The target is an S24 family peptidase from Pasteurella multocida.

Target sequence: NGEEDGGYFHIASDMLPHDIDTANLLAYLHLGDSMNPLFQDNDVLLINKLDKEIKMDFPFLLEFSGYSGVKKVSRNDFSNEYIIHSENKDFLPIYKPQNEVTIIGRVIWCSRFI

Starting nanobody, numbered sequentially along its chain: QVQLQESGGGLVQPGGSLRLSCAASGSDFEIFLAGWYRQAPGKQREQVATINNDDITNYADSVKGRFTISRDNAKNTVYLQMNSLKPEDTAVYYCNAFFLDSSGSAINSWGQGTQVTVSS

This is the structural model for those sequences.
């Protein structure tokens, strides 16, 4: 899919046009294998801090219970919870009350370095 | 293009301190993520500390509480203050930085490395 098409040093998409306001972007170093194969250990991700609207299958940078990292998030409004899940199927979903999770922003780009 | 130049390495006794500097030079760039990595002989290069454009830092467990990463954007310089140094901190330390230039192109650059040796 499009989120995994980045190469080393290359921002291959037009998502960063000349007029993009970089004041609302942050870089995040992804570590570990929980988002394999979408994001791999040592990938550098760009996070749009203005996009915090949860939609299924979008990866977000988030924090809860001392954890900080990138996961996919979906909502259960009946239970007022987020379902926090990893791309890597070996990792089980985590259920948290929505008020215990801080959504920092949506991952909009990935690059991979050696 | 952007060039990274490390300095501040050397020989120090256990318990001592060193401050590494990584100066970035070039035109029309913004550092979004910078960090220090180290490689001891026969080992893989490992992340030591990183700092992003919101000043969010990450540290390897082995250096937490002893090392501090910081940056000075006016000087385009990233620092690693290393306190309470131990023989296992002996390694070549490399600066790494992720840049966005004014056209939105992403660039990752490495310095040449600076040797830190902790020995009595």
């Amino acid at each position: 899919n499009g989120e995994e098409d980045g190469g080393y040093f290359h921002i291959a998409s037009d998502m960063l046009p000349h007029d993009i306001d970089t004041a609302n972007l942050l870089a995040y170093l992804h570590l570990g294998d929980s988002m394999n194969p979408l994001f791999q250990d040592n990938d550098v991700l760009l996070i749009n801090k203005l996009d915090k609207e949860i939609k299924m299958d979008f990866p977000f940078l988030l924090e809860f219970s001392g954890y900080s990292g990138v996961k996919k998030v979906s909502r259960n409004d009946f239970s007022n919870e987020y379902i926090i899940h990893s791309e890597n199927k070996d990792f089980l979903p985590i259920y948290k009350p929505q008020n215990e999770v801080t959504i920092i922003g949506r991952v909009i780009w990935c690059s991979r370095f050696i | 293009q952007v060039q990274l130049q490390e300095s501040g390495g050397g020989l120090v006794q256990p318990g001592g301190s060193l401050r590494l500097s990584c100066a970035a030079s070039g035109s029309d760039f913004e550092i979004f993520l910078a960090g220090w990595y180290r490689q001891a002989p026969g080992k893989q290069r490992e992340q030591v500390a990183t700092i992003n454009n919101d000043d969010i830092t990450n540290y390897a467990d082995s250096v937490k509480g002893r090392f501090t990463i910081s940056r000075d954007n006016a000087k385009n310089t990233v620092y690693l203050q290393m306190n309470s140094l131990k023989p296992e901190d002996t390694a070549v330390y490399y600066c790494n930085a992720f840049f966005l230039d004014s056209s939105g192109s992403a660039i990752n650059s490495w310095g040449q490395g600076t040797q830190v040796t902790v020995s009595s």

All structures and binding effects described here are predicted by computation, and none has been measured in a laboratory.

How does E30L+F32V, in the binder's CDR1, compare with the starting template? It ranks worse. F32 lies against target T22 and L25, while E30 only grazes T22. The mutant cannot be placed confidently, so it is only an inference that valine is too short to replace the ring.

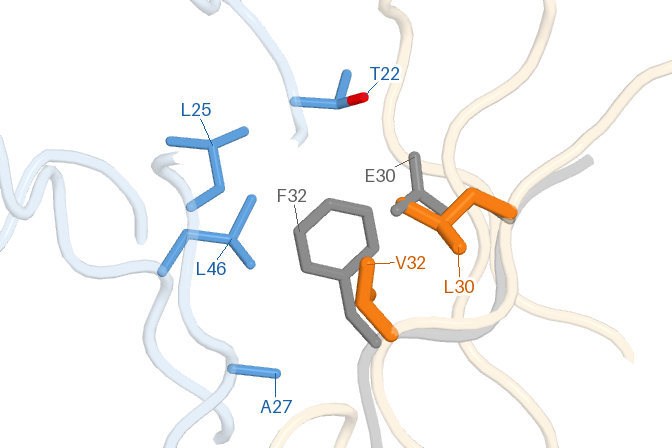
F32V and E30L near target T22 and L25, with old side chains gray, new ones orange and target residues blue. Here and below, any dashes link polar atoms that lie close in one sampled model; the text follows the consensus of the predictions, so the two can differ.

What does G104N+N108R do in CDR3? It is predicted to boost binding and becomes the template. N104 brushes target L16, as glycine did, and now T22 too. R108 keeps asparagine's contact with target F113 but loses F9. These small changes do not explain the gain.

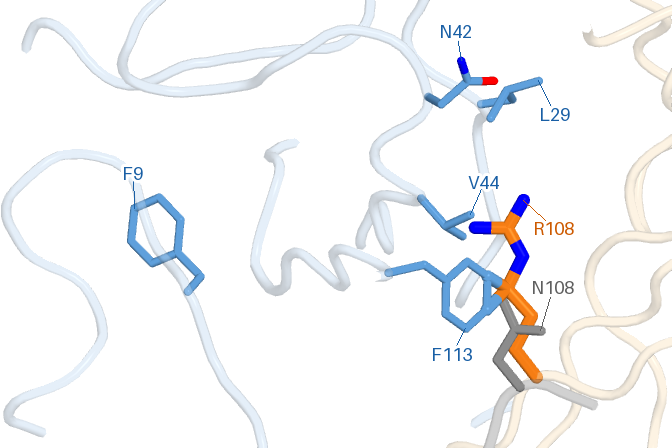
N108R with target F9, V44 and F113.

How does F98Y+N104V fare in the same loop? The calculation disfavors it and finds no reliable pose. In the template, F98 sits on a largely hydrophobic patch of target strands, formed by V44, L46, W109 and S111. Burying a hydroxyl there could be costly, although valine replacing the lightly engaged N104 may also matter.

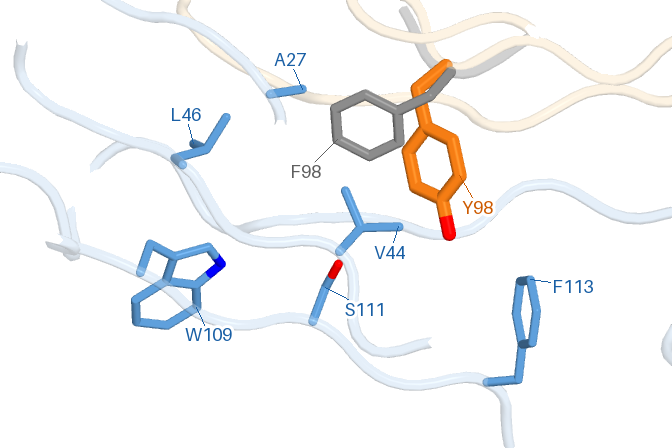
F98Y with target V44, L46, W109 and S111.

And F98N+S103A? This mutant ranks far worse, and its pose is uncertain. S103 has no lasting contact with the target, so suspicion falls on N98, a small polar amide replacing a ring that covers nonpolar surface.

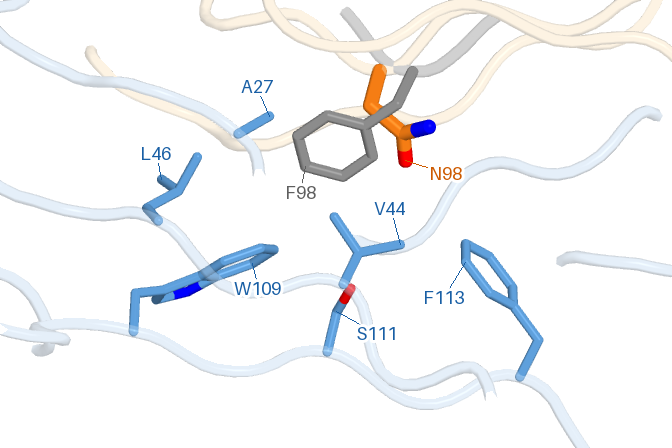
N98 in place of F98, near target V44, L46 and W109.

What about F98L+S105P? The ranking is essentially unchanged, and the template stays. L98 holds target L46 and W109 but gives up V44 and S111, while binder R108 picks up V44 and F32 adds target T22. Proline loses serine's faint touch on target S13. Position 98 apparently can do without a ring if it remains hydrophobic.

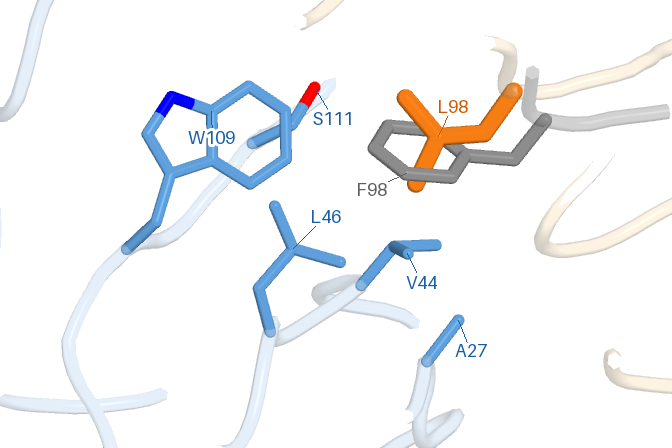
F98L with target V44, L46, W109 and S111.

What follows from F32Y+N104K, spanning CDR1 and CDR3? The pair ranks better and is carried forward. Where F32 lay against target L25 and L26, Y32 keeps L25 and hydrogen-bonds to the backbone of T22. K104 turns a glancing contact with target T22 into real packing, and binder L33 gains target L29. Both new side chains combine a nonpolar body with a polar tip, which may suit this exposed loop.

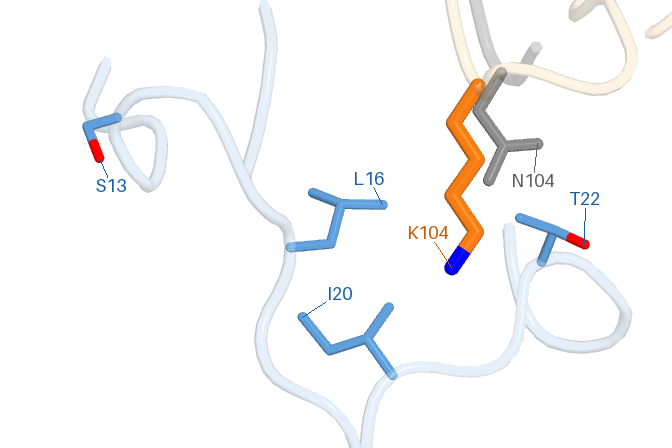
N104K with target L16, I20 and T22.

What is the effect of N96D+L100S in CDR3? It is predicted to diminish binding. Position 96 makes no steady contact before or after. Position 100 moves from target T22 to L16 as the pose shifts. Binder Y32 and A106 also reach L16, and I107 meets target H10, but Y32 loses its hydrogen bond and L25, and K104 leaves T22. Leucine's bulk may have held that arrangement together.

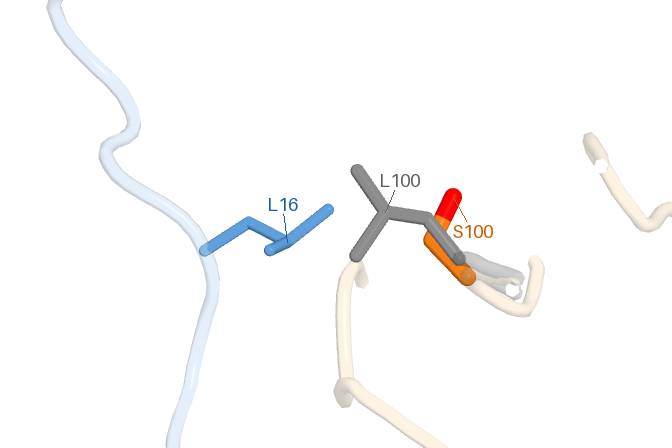
L100S near target L16, with the old binder laid onto the new pose.

How does Y32L+F98L compare? It comes out about level and is not kept. L32 gives up the hydrogen bond but contacts target T22, L25 and L46, while L98 trades target V44 for W109. The pose shifts, and contacts won by binder E30, N58 and R108 may offset those lost by L33, N53 and K104.

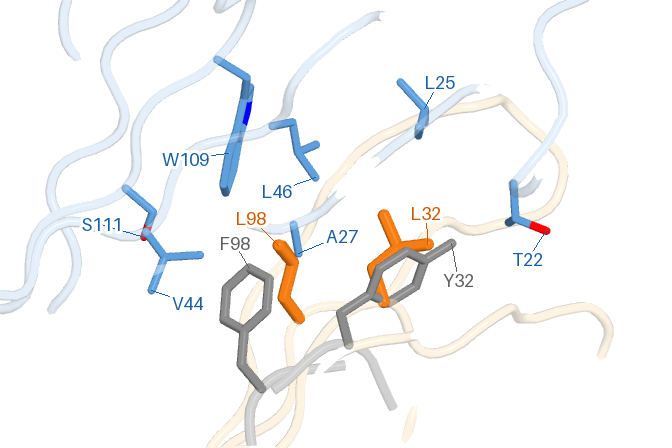
F98L and Y32L with target T22, L25, L46 and W109.

What happens with Y32T+D54M, in CDR1 and CDR2? The calculation strongly disfavors it, and no dependable pose emerges. Threonine has a hydroxyl but probably lacks tyrosine's reach to the target T22 backbone and L25. Methionine replaces an aspartate resting on target L26, so the cause cannot be assigned to one site.

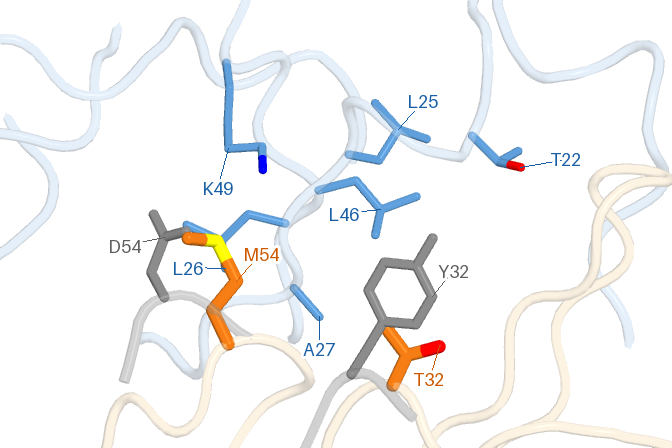
Y32T and D54M with target T22, L25, L26 and K49.

Where does L33F+D54G rank? About even with the template, which stands. F33 keeps leucine's contacts with target L29 and V44 and adds A27, while G54 scarcely reaches target L26. Binder Y37, N52 and N58 gain contacts, but F98 loses V44. The D54 side chain seems dispensable, at least alongside F33.

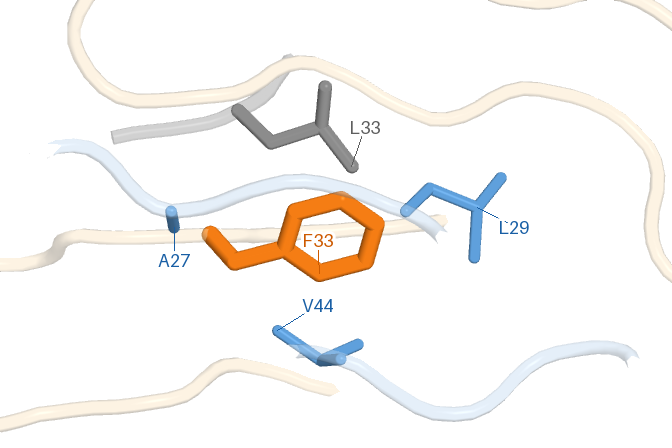
L33F with target A27, L29 and V44.

What do the CDR3 mutations K104A+R108S do? Together they rank worse. K104 rested on target T22 and R108 on F113, whereas alanine only skims L16, and serine H10 and F113. The pose shifts, and binder N58 gains a hydrogen bond to the target L29 backbone and contact with L31. That apparently cannot make up for two long side chains.

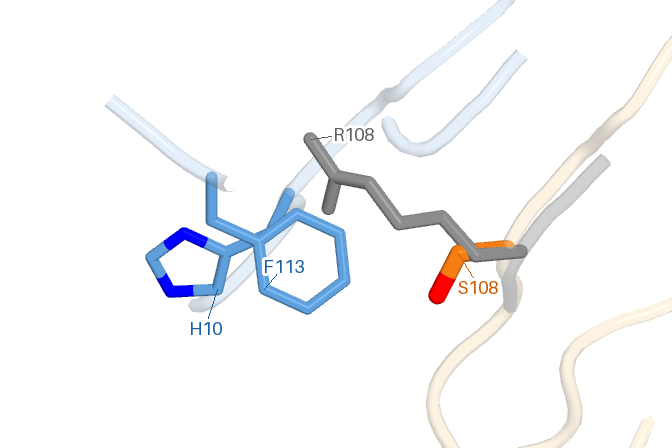
R108S near target H10 and F113, with the old binder laid onto the new pose.

How does L33F+R108K turn out? Predicted binding hardly moves, so neither mutation is adopted. F33 again adds target A27, and binder F98 again loses target V44. K108 keeps target F113 and adds I11, suggesting that either long, basic side chain can serve here.

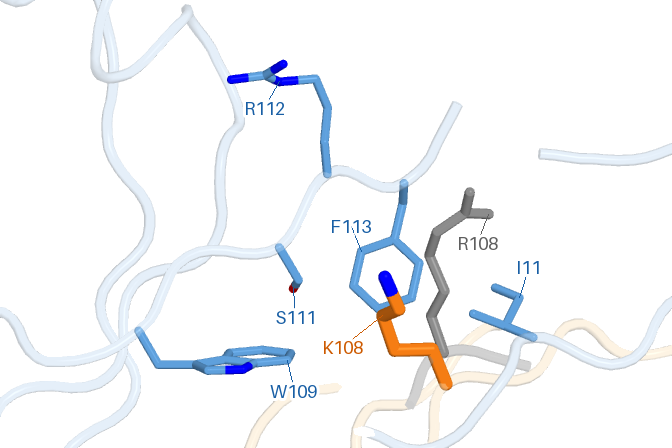
R108K near target I11 and F113, with the old binder laid onto the new pose.

What comes of Y32H+F98Y? It ranks far worse, with no trustworthy pose. Histidine is shorter and more polar than the tyrosine linking target T22 and L25, and Y98 again puts a hydroxyl where phenylalanine met target V44 and L46. Keeping both positions aromatic is evidently not enough in the calculation.

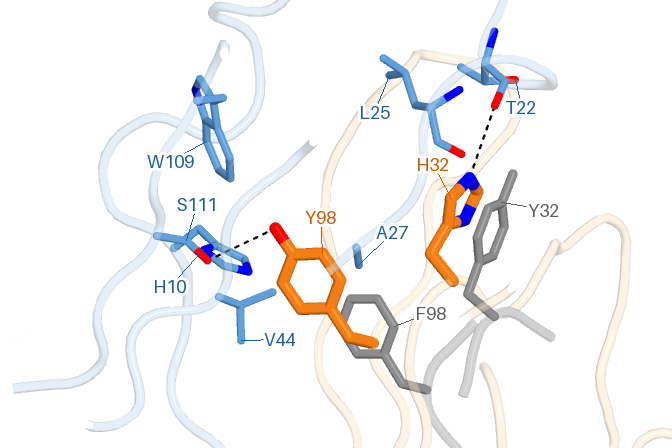
F98Y and Y32H with target T22, L25, V44 and W109.

How about L100I+A106V in CDR3? The calculation favors it, making it the new template. I100 contacts target L16 and L46, where leucine met T22. A106 only grazed target W109, but V106 sits against D14, L16 and W109 and forms a backbone-to-backbone hydrogen bond with D14. Binder L33 loses target L29. Beta-branched residues prefer extended backbones and may help CDR3 lie along this target loop.

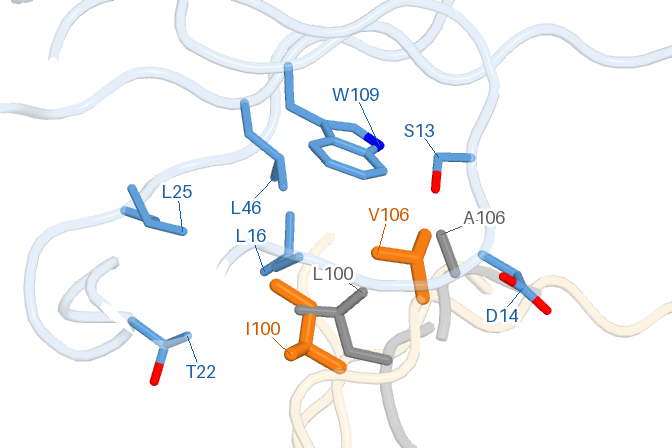
A106V and L100I with target D14, L16, L46 and W109.

What does F98L+I107A do now? It is predicted to boost binding and is kept. L98 contacts target W109 instead of V44, L46 and S111. Binder V106 takes up L46 while losing its packing on target D14, R108 takes up V44, and N58 gains target L29. Position 107 has no steady contact either way. The smaller leucine may let its neighbors settle, but earlier F98L mutants only broke even, so the credit is unclear.

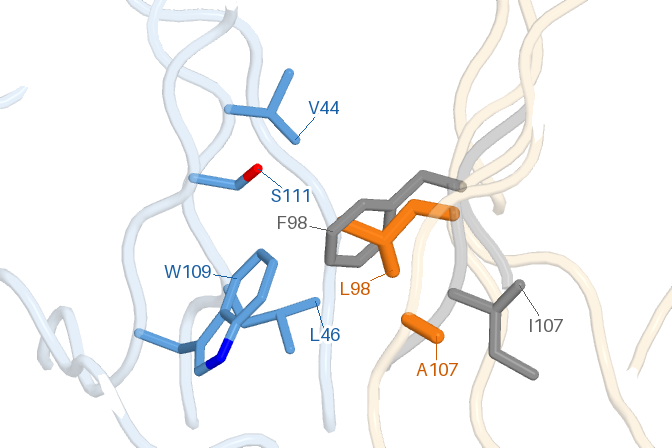
F98L and I107A with target V44, L46, W109 and S111.

How does Y32L+K104L fare against this template? It ranks far worse. L32 contacts target L25 and L46 but loses the bond to T22. K104 by now hydrogen-bonds to the backbones of target L16, H18 and I20 and lies against H18 and T22. Leucine, lacking an amino group, retains only the main-chain bond to L16 and packing on H18. Since Y32L was tolerated in another pairing, losing lysine is plausibly the larger cost.

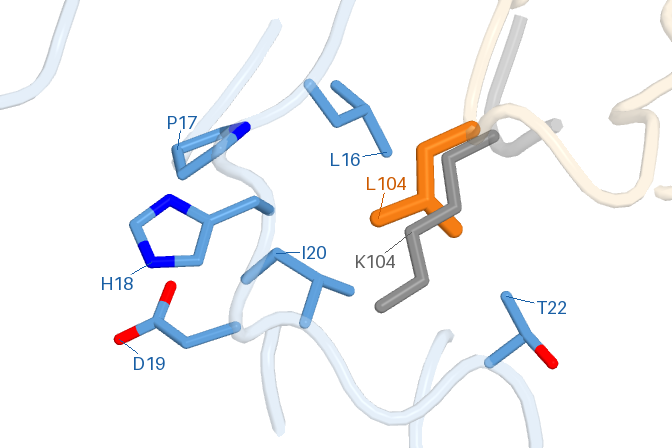
K104L with target L16, H18, I20 and T22.

What is the result of Y32M+V106Y? Predicted binding diminishes sharply. M32 keeps target L25 without the T22 hydrogen bond, though binder E30 forms one to T22. Y106 keeps target L46 and W109, trades L16 for P17, and loses the backbone bond to D14. Binder I100 and K104 also let go of L16, suggesting that the bulky ring pries CDR3 from the target loop.

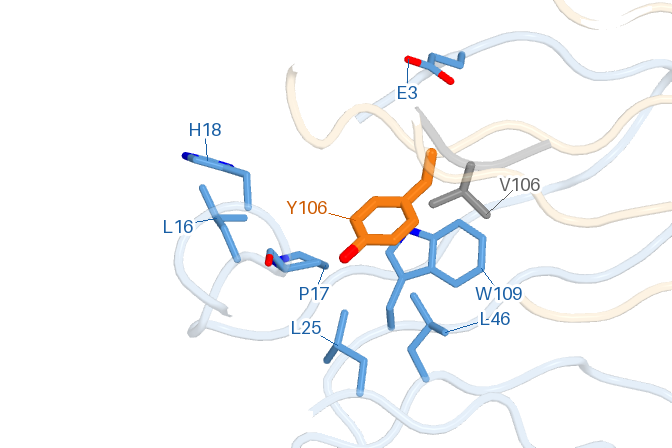
V106Y with target L16, P17, L46 and W109.

Where does N96S+L98R, in CDR3, land? It is heavily disfavored and cannot be confidently positioned. In the template, N96 touches target F113 and L98 touches W109. Arginine would bring a charge into the hydrophobic patch, a likely penalty, though shortening N96 may contribute.

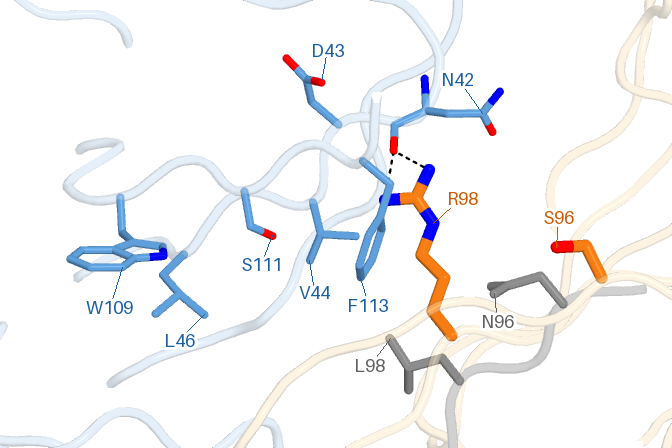
L98R and N96S with target V44, W109 and F113.

The best design overall carries F32Y+F98L+L100I+G104K+A106V+I107A+N108R. It ranks far better than the start, and its interface is predicted with confidence.

Final sequence: QVQLQESGGGLVQPGGSLRLSCAASGSDFEIYLAGWYRQAPGKQREQVATINNDDITNYADSVKGRFTISRDNAKNTVYLQMNSLKPEDTAVYYCNALFIDSSKSVARSWGQGTQVTVSS

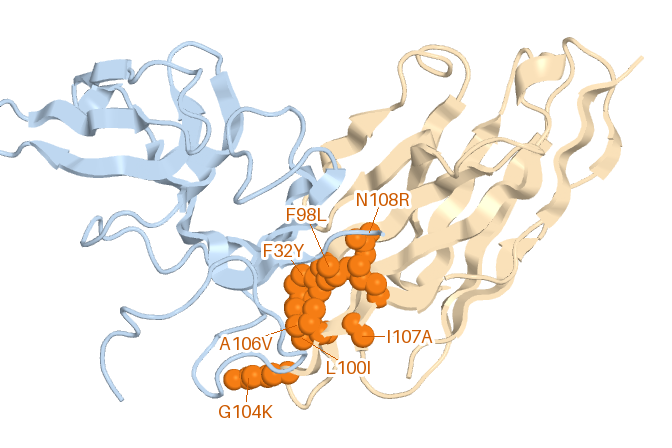
The final complex, with the target pale blue, the binder pale orange and side chains that differ from the start as orange spheres.

The predictions favor a binder that covers the hydrophobic strands around target V44, L46 and W109 and hydrogen-bonds to the neighboring backbone. On the binder, that means leucine or phenylalanine at 33 and 98, isoleucine at 100 and a compact valine at 106. Y32 reaches the target T22 backbone, while K104, S105 and V106 bond to the loop from target D14 to I20. A long, basic side chain at 108 rests on target F113. Binder N52 and N53, never varied, bond to the backbone at target L25 and A27.

The calculation disfavors mutants with polar or charged residues at binder 98, serine at 100, tyrosine at 106, valine, threonine or histidine at 32, or the loss of K104. Because every mutation was tested with a partner, these preferences for single positions remain inferences.